Engineer: What does the starting design look like on its target, a four helix bundle protein from Verrucomicrobiae?

Target: MEEREPTYDLEERTFQFALAVRLCISKFQWTKTQWSDCDQLLRSSGSVAANYIEANNAVSKPDFLFRIRIAKKEASESKLWLRLLGETSENESTQAALSVLFKESDELTRILATILRNSK

Starting nanobody: EVQLVESGGGVVQPGGSLRLSCAASGSVFNIFAMAWYRQAPGKQRELVALIFSVGLAGSADSVKGRFTISRVNAKDTVYLQMNSLRPEDTALYYCYMIQIPRRSTPDYWGQGTLVTVSS

Predicted structure:
């Protein structure tokens, strides 16, 4: 049995994160000063999932590590946008959803960092 | 029109467990998220846990590792599994539903179920 995390589970997990972000952005209303942050979050959250899929289809170990590094970077960047949106939102439901997404982005960052450490 | 019905509250000893449930009925469509909030006497209402319709879930730091929110597939029912209960968990627990807007759809609150962790 391989000792690495199940590729299948993390692929679905990153997809669910990106989808939850999209549903969150579509559910709530945002101020003009938040529009750019929402756009950046859409890009970064999708990129986590996209780069993890690319890592699963990597043709070499350097290609795999490259894709994981990008996914980690995008997960970390997603934390920034989620925090900014959370700090600039007053609605309780908005804050609740953003806090759960922030925690997930932080956990994804940590998981991807662990993959990099264990794959060197 | 949506109605949320909580159940499973009661009295339990410290260290014990309870499982709360919340069933949605009525004109339910396109649920975005379901959540549990609680309000203890003299305190402000606080988020306990939230689950997105797509399965991603999280809980507040105050209950991390002890409470787990979950959902049964294809049902409008959410659960809160509460383990290692403490006296400070004593509160009225509310179910909360957020629907995905096709238009301006309201969010819904339940009436609450009381959890008492006896000293």
């Amino acid at each position: 049995m391989e000792e690495r995390e199940p590729t299948y589970d993390l692929e679905e997990r990153t997809f669910q994160f990106a989808l939850a972000v999209r549903l969150c952005i579509s559910k709530f209303q945002w101020t003009k000063t938040q529009w750019s942050d929402c756009d950046q979050l859409l890009r970064s959250s999708g990129s986590v999932a996209a780069n993890y899929i690319e890592a699963n289809n990597a043709v070499s170990k350097p290609d795999f590590l490259f894709r994981i590094r990008i996914a980690k970077k995008e997960a970390s960047e997603s934390k920034l946008w989620l925090r900014l949106l959370g700090e600039t939102s007053e609605n309780e439901s908005t804050q609740a959803a953003l806090s759960v997404l922030f925690k997930e982005s932080d956990e994804l960052t940590r998981i991807l960092a662990t993959i990099l450490r264990n794959s060197k | 029109e949506v109605q949320l019905v909580e159940s499973g509250g009661g009295v339990v000893q410290p260290g014990g467990s309870l499982r709360l449930s919340c069933a949605a009925s009525g004109s339910v469509f396109n649920i975005f998220a379901m959540a549990w909030y609680r309000q203890a006497p003299g305190k402000q209402r606080e988020l306990v846990a939230l689950i997105f319709s797509v399965g991603l879930a999280g809980s507040a730091d105050s209950v991390k590792g002890r409470f787990t929110i979950s959902r049964v597939n294809a049902k409008d029912t959410v659960y809160l599994q509460m383990n290692s209960l403490r006296p400070e968990d004593t509160a009225l627990y509310y179910c909360y539903m957020i629907q995905i807007p096709r238009r301006s759809t309201p969010d819904y609150w339940g009436q609450g179920t009381l959890v008492t962790v006896s000293s």

Analyst: These structures and binding effects come from a model, so experiments might show something else. Numbering is sequential along each chain, not by an antibody scheme.

The nanobody lies across two helices. Its CDR2 residues Leu50, Phe52 and Val54 cover a hydrophobic patch including target Leu19, Ala20, Ala96, Ala97, Val100 and Leu101, with CDR1 Phe32 alongside. CDR3 gathers around target Lys27, and framework Arg45 forms a salt bridge with target Glu92.

Engineer: How do Tyr96Thr and Pro101Ile in CDR3 fare?

Analyst: Predicted affinity increases greatly, and this becomes the working design. Tyr96 gives up a hydrogen bond and packing with target Ser93, and Pro101 its contact with target Lys27. Neither replacement touches the target steadily, so the contacts don't explain the gain.

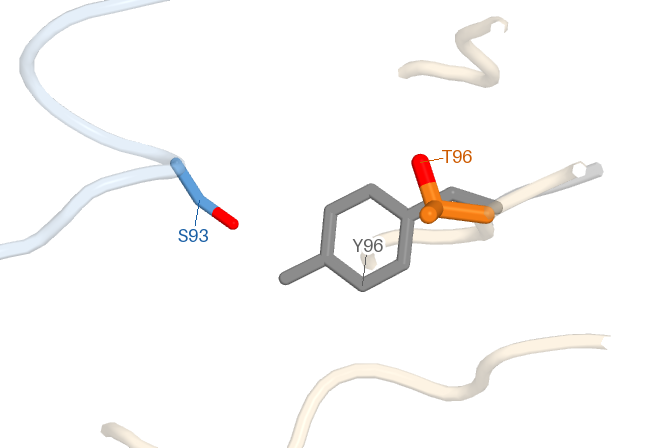
Tyr96Thr beside target Ser93, with the old side chain gray, the new one orange and target residues blue. These views use one predicted model apiece and draw its polar contacts as dashes; the text counts only contacts that most of the models share.

Engineer: What about Leu50Glu in CDR2 with Arg103Lys in CDR3?

Analyst: That design is far inferior by the score, and the model cannot place it reliably. Leu50 rests against target Ala96 and Val100, where a carboxylate would probably be costly to bury. Binder Arg103 only grazes target Lys27 and Gln29.

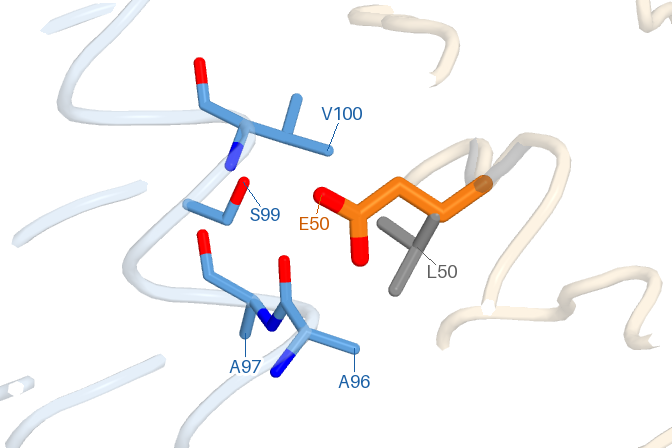
Leu50Glu, laid onto the earlier pose, near target Ala96 and Val100.

Engineer: And Gly58Val in CDR2 with Ser104Met in CDR3?

Analyst: Predicted affinity decreases sharply, and the pose becomes uncertain. Gly58 just brushes target Val100, and Ser104 target Lys27 and Gln29. Larger side chains may crowd these spots, but such faint contacts settle little.

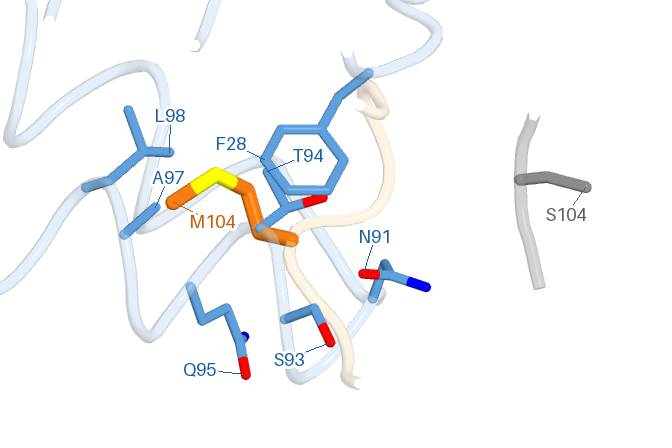
Ser104Met, laid onto the earlier pose, near target Phe28, Ser93 and Thr94.

Engineer: What happens with Leu50Asp and Phe52Leu, both in CDR2?

Analyst: The pair is much inferior by the score, with no dependable pose. Phe52 spans target Ala20, Ala97, Val100 and Leu101. Leucine would likely fill less of that space, while aspartate brings charge to the nonpolar surface under Leu50.

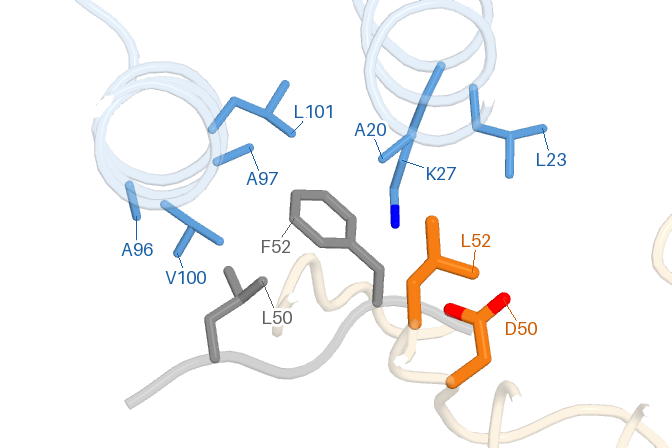
Phe52Leu and Leu50Asp with target Ala20, Ala96, Ala97, Val100 and Leu101.

Engineer: Suppose we take Phe32Leu in CDR1 and Ile100Tyr in CDR3.

Analyst: Predicted affinity increases, and both carry forward. Leu32 keeps target Leu23 and Phe28, trading Cys24 and Ala97 for Lys27, while binder Phe52 picks up Cys24. Tyr100 retains isoleucine's contact with target Leu23 and adds Lys27. Packing along that lysine's hydrocarbon stem may help, though neither substitution is isolated.

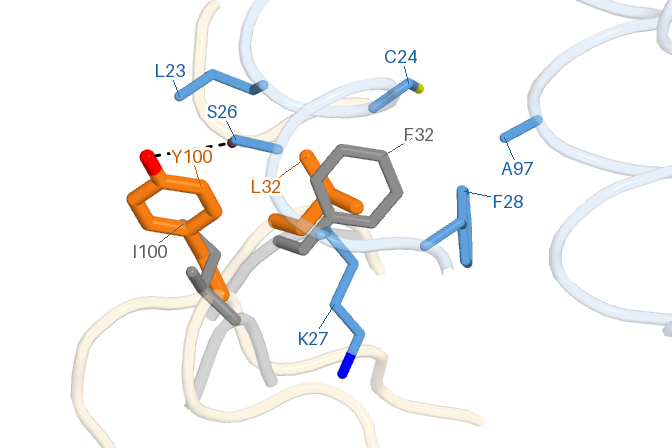
Phe32Leu and Ile100Tyr around target Leu23, Lys27 and Phe28.

Engineer: How does Leu50Phe with Val54Lys in CDR2 compare?

Analyst: By the score it is far inferior, and its placement is unresolved. Val54 touches target Leu19 and makes a backbone hydrogen bond to target Gln16. Lysine may suit that leucine poorly, and phenylalanine may be too bulky against target Ala96 and Val100.

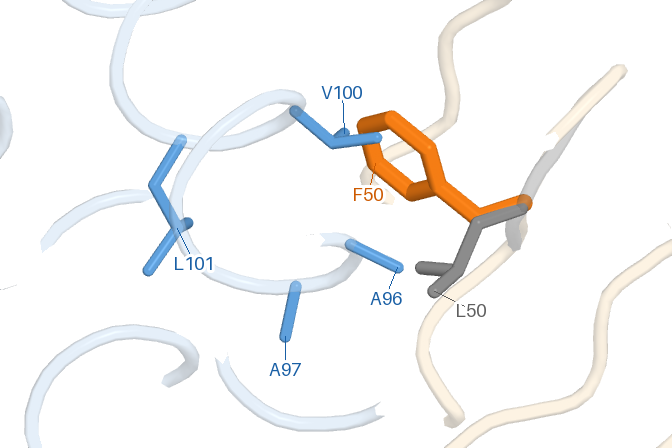
Leu50Phe, laid onto the earlier pose, facing target Ala96 and Val100.

Engineer: And Phe52Trp with Gly55Ser, in the same loop?

Analyst: There is a large decrease in predicted affinity, with no trustworthy pose. Tryptophan may overfill the space Phe52 occupies between the helices. Gly55 hardly reaches target Gln16, but may permit a turn that other residues strain.

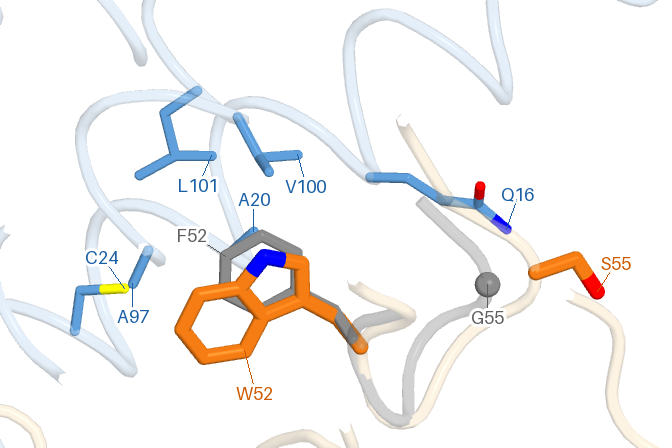
Phe52Trp and Gly55Ser, laid onto the earlier pose, near target Gln16, Ala20 and Leu101.

Engineer: What do Val54Tyr and Tyr100Phe give?

Analyst: A design inferior by the score. Tyr54 leans on target Gln16, but valine's backbone hydrogen bond and its contact with target Leu19 are gone. Phe100 keeps target Leu23 and Lys27 and adds Ser26, so I suspect position 54, without proof.

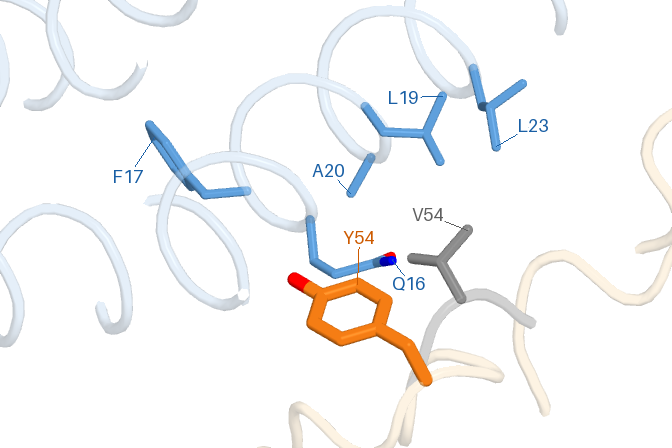
Val54Tyr near target Gln16, Leu19 and Ala20.

Engineer: What about Phe52Val with Ser104Leu?

Analyst: Predicted affinity decreases steeply, and the model finds no convincing arrangement. Valine is probably too short to bridge the helices as Phe52 does. Ser104 only skims target Gln29, so leucine's part is unclear.

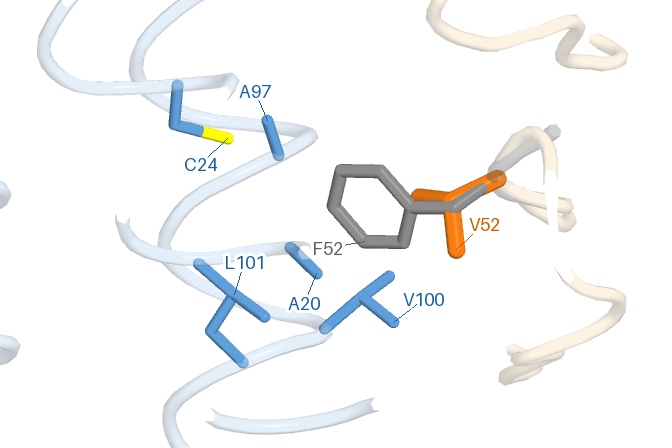
Phe52Val, laid onto the earlier pose, among target Ala20, Cys24, Ala97, Val100 and Leu101.

Engineer: And Phe52Tyr with Tyr100Glu?

Analyst: This one is inferior by the score. Tyr52 keeps most of phenylalanine's contacts and hydrogen bonds to the backbone of target Ala97, but loses Cys24. Glu100 gives up target Leu23 and Lys27, forming no steady salt bridge. The lost packing may outweigh the new bond.

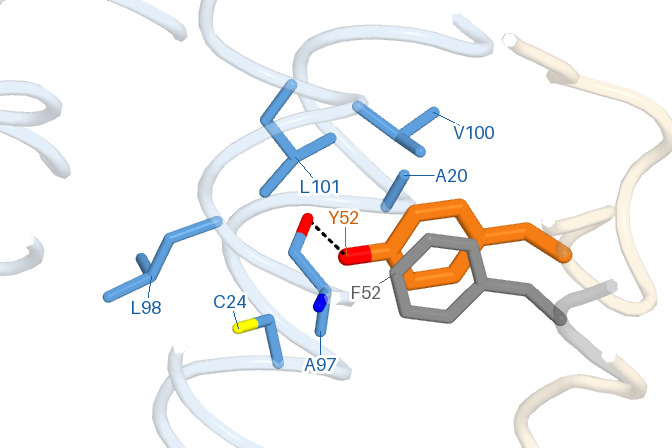
Phe52Tyr with target Ala20, Cys24, Ala97 and Leu101.

Engineer: How about Leu56His in CDR2 with Arg103Asp?

Analyst: A large decrease in predicted affinity follows, and the pose is in doubt. Leu56 lies against target Phe17 and Glu104, where a polar ring may fit badly. Binder Arg103 scarcely meets target Gln29, but reversing its charge could also matter.

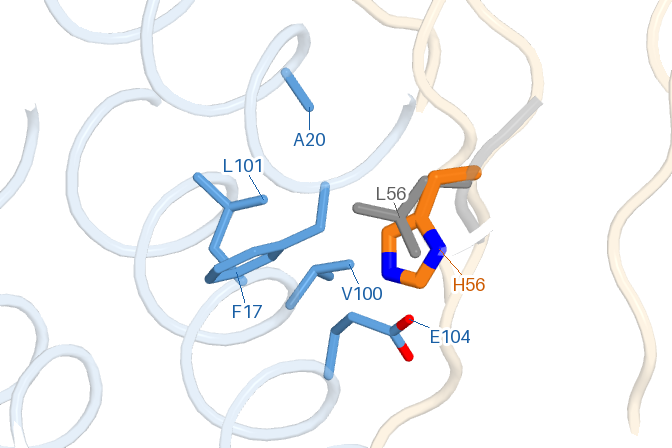
Leu56His near target Phe17 and Glu104.

Engineer: What comes of Leu32Glu and Tyr100Ala?

Analyst: The design is far inferior by the score. Both positions keep target Lys27 but lose Leu23, and position 32 also loses target Phe28. Binder Ile98 and Gln99 let go of Lys27 too. A new salt bridge from framework Lys64 to target Glu107 apparently cannot offset uncovering this hydrophobic surface.

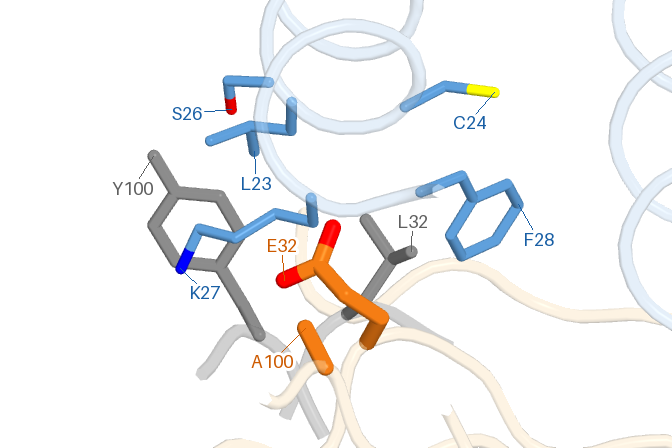
Leu32Glu and Tyr100Ala beside target Leu23, Lys27 and Phe28.

Engineer: What if Leu50Glu is paired with Gly55Phe?

Analyst: Predicted affinity again decreases greatly, without a settled pose. Glutamate would put charge against target Ala96 and Val100, while phenylalanine could distort the turn near target Gln16.

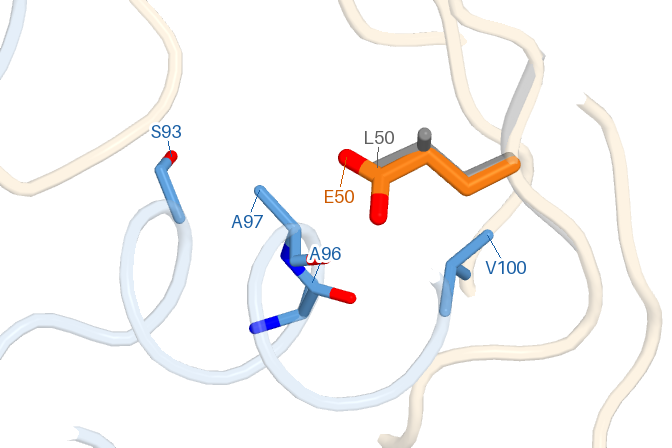
Leu50Glu, laid onto the earlier pose, near target Ser93, Ala96 and Val100.

Engineer: And Leu56Val with Tyr100Arg?

Analyst: That is superior by the score and becomes the working design. Val56 keeps target Glu104 and swaps Phe17 for Gln16 and Ala20, and binder Val54 also reaches Ala20. Arg100 holds target Leu23, presumably with its hydrocarbon stem, but releases Lys27. Binder Phe52 loses target Cys24, and binder Ser59 its backbone hydrogen bond to target Lys103. A snugger CDR2 might explain the gain, but either substitution could contribute.

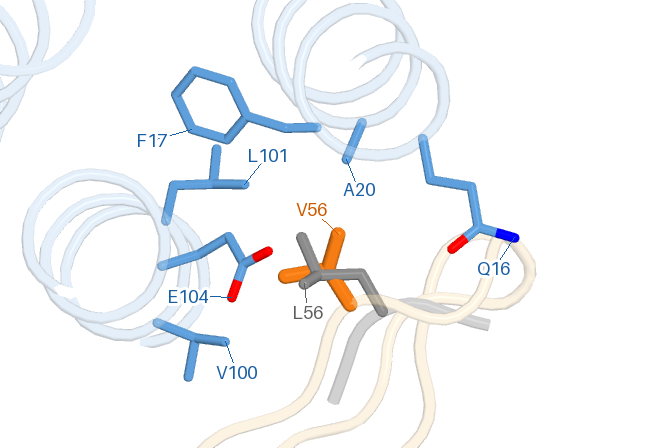
Leu56Val among target Gln16, Phe17, Ala20 and Glu104.

Engineer: What do Val56Thr and Ser59Glu in CDR2 do?

Analyst: Predicted affinity is essentially unchanged, so the working design stays. Threonine, similar in shape to valine but more polar, keeps target Glu104 and loses Gln16 and Ala20. Position 59 goes from grazing target Lys103 to a salt bridge with target Arg4, which binder Thr68 and Ile69 also engage. Gains and losses may cancel.

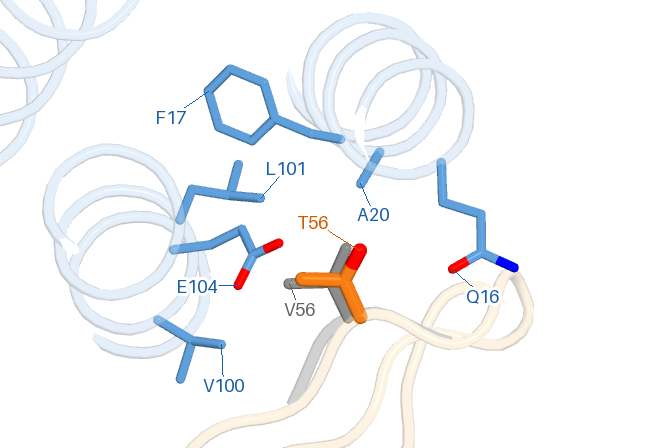
Val56Thr near target Gln16, Ala20 and Glu104.

Engineer: How do Gly55Leu and Arg103Tyr fare?

Analyst: They are much inferior by the score. Leu55 makes no lasting contact, and neighboring Val54 loses its backbone hydrogen bond to target Gln16, which fits glycine shaping the turn. Tyr103 only brushes target Gln29, while arginine also grazes Lys27.

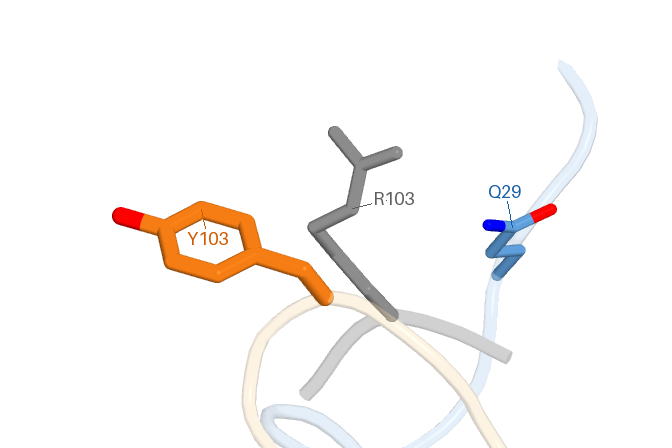
Arg103Tyr beside target Gln29.

Engineer: And Ile98Leu with Pro106Arg in CDR3?

Analyst: Predicted affinity decreases greatly, and the nanobody adopts a different pose. Ile98 nestles against target Lys27, Phe28 and Ser93, whereas Leu98 meets target Trp35. Neither residue at 106 holds the target steadily. Altered branching or the lost proline may reshape the loop.

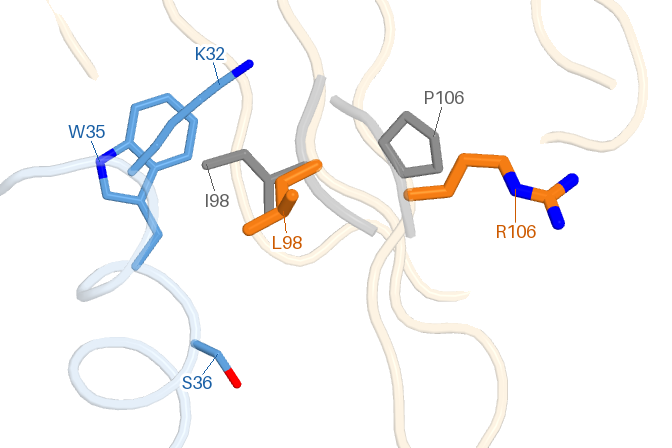
Ile98Leu and Pro106Arg, with the old binder laid onto the new pose, near target Lys32, Trp35 and Ser36.

Engineer: What about Leu50Val with Arg103Tyr?

Analyst: By the score, far inferior. Val50 still touches target Ala96 and Val100, and Tyr103 now rests on target Gln29, so the contacts offer little explanation. Valine may pack more loosely, or losing the arginine may hurt.

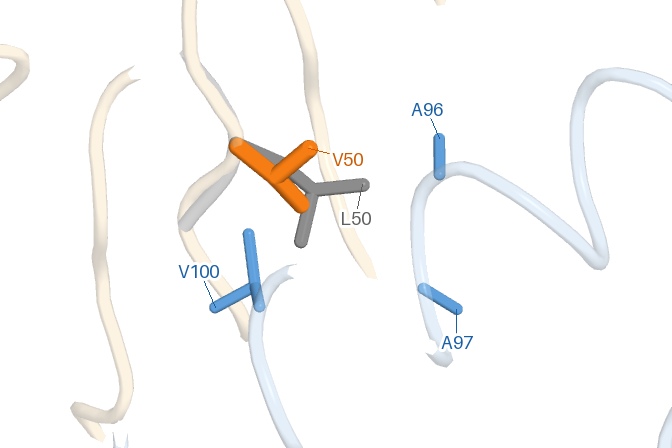
Leu50Val facing target Ala96, Ala97 and Val100.

Engineer: And Leu32Trp with Val56Tyr?

Analyst: Predicted affinity decreases sharply, leaving no reliable pose. Leu32 fits against target Leu23, Lys27 and Phe28, and Val56 against target Gln16, Ala20 and Glu104. One or both large rings may not fit.

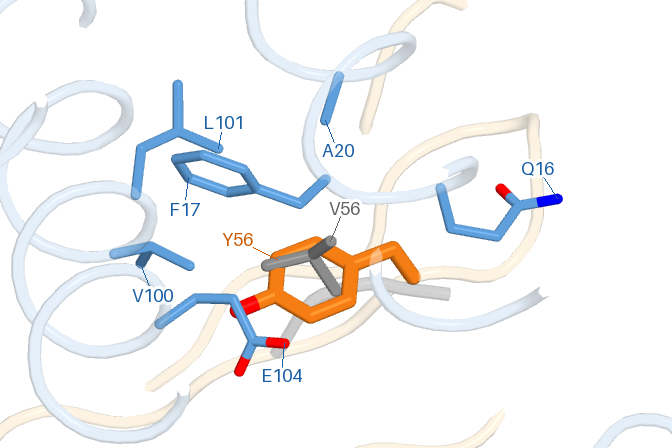
Val56Tyr near target Gln16, Ala20 and Glu104.

Engineer: Which design is best overall?

Analyst: The one carrying Phe32Leu, Leu56Val, Tyr96Thr, Ile100Arg and Pro101Ile. It is far superior to the start by the score, with a confidently predicted interface.

Its sequence: EVQLVESGGGVVQPGGSLRLSCAASGSVFNILAMAWYRQAPGKQRELVALIFSVGVAGSADSVKGRFTISRVNAKDTVYLQMNSLRPEDTALYYCTMIQRIRRSTPDYWGQGTLVTVSS

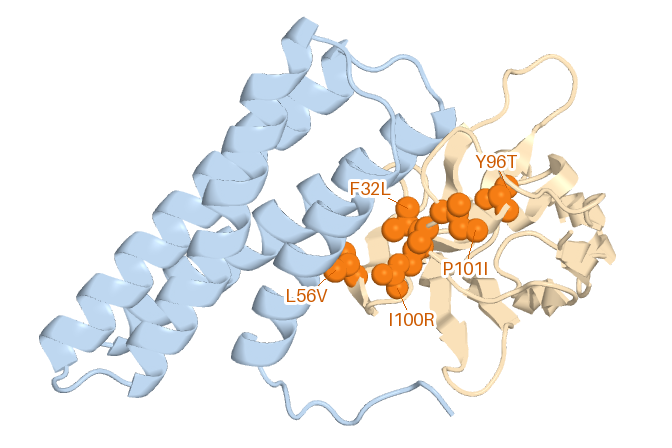
The final complex, target pale blue and binder pale orange, with side chains that differ from the start as orange spheres.

Engineer: So what does this target want from a binder?

Analyst: The predictions favor closely fitted hydrophobic side chains, though paired substitutions leave individual roles uncertain. In CDR2, that means Leu50 over target Ala96 and Val100, Phe52 between the helices, and compact Val54 and Val56 around target Ala20, with glycine at 55. Binder Leu32 and Ile98 cover target Lys27 and Phe28, and binder position 100 seems to need enough nonpolar reach for target Leu23, as tyrosine and arginine provide.

Polar contacts ring this core. Binder Arg45 and Asp61 form salt bridges with target Glu92 and Lys103, binder Asp107 hydrogen bonds to target Ser93, and binder Gln99 and Ile101 make backbone hydrogen bonds to target Lys27.

The predictions argue against acidic residues at binder positions 32, 50 and 100, resizing Leu50 or Phe52, and large rings at 54 or 56. They also favor leaving binder Gly55, Gly58, Arg103 and Ser104 alone, however little these touch the target.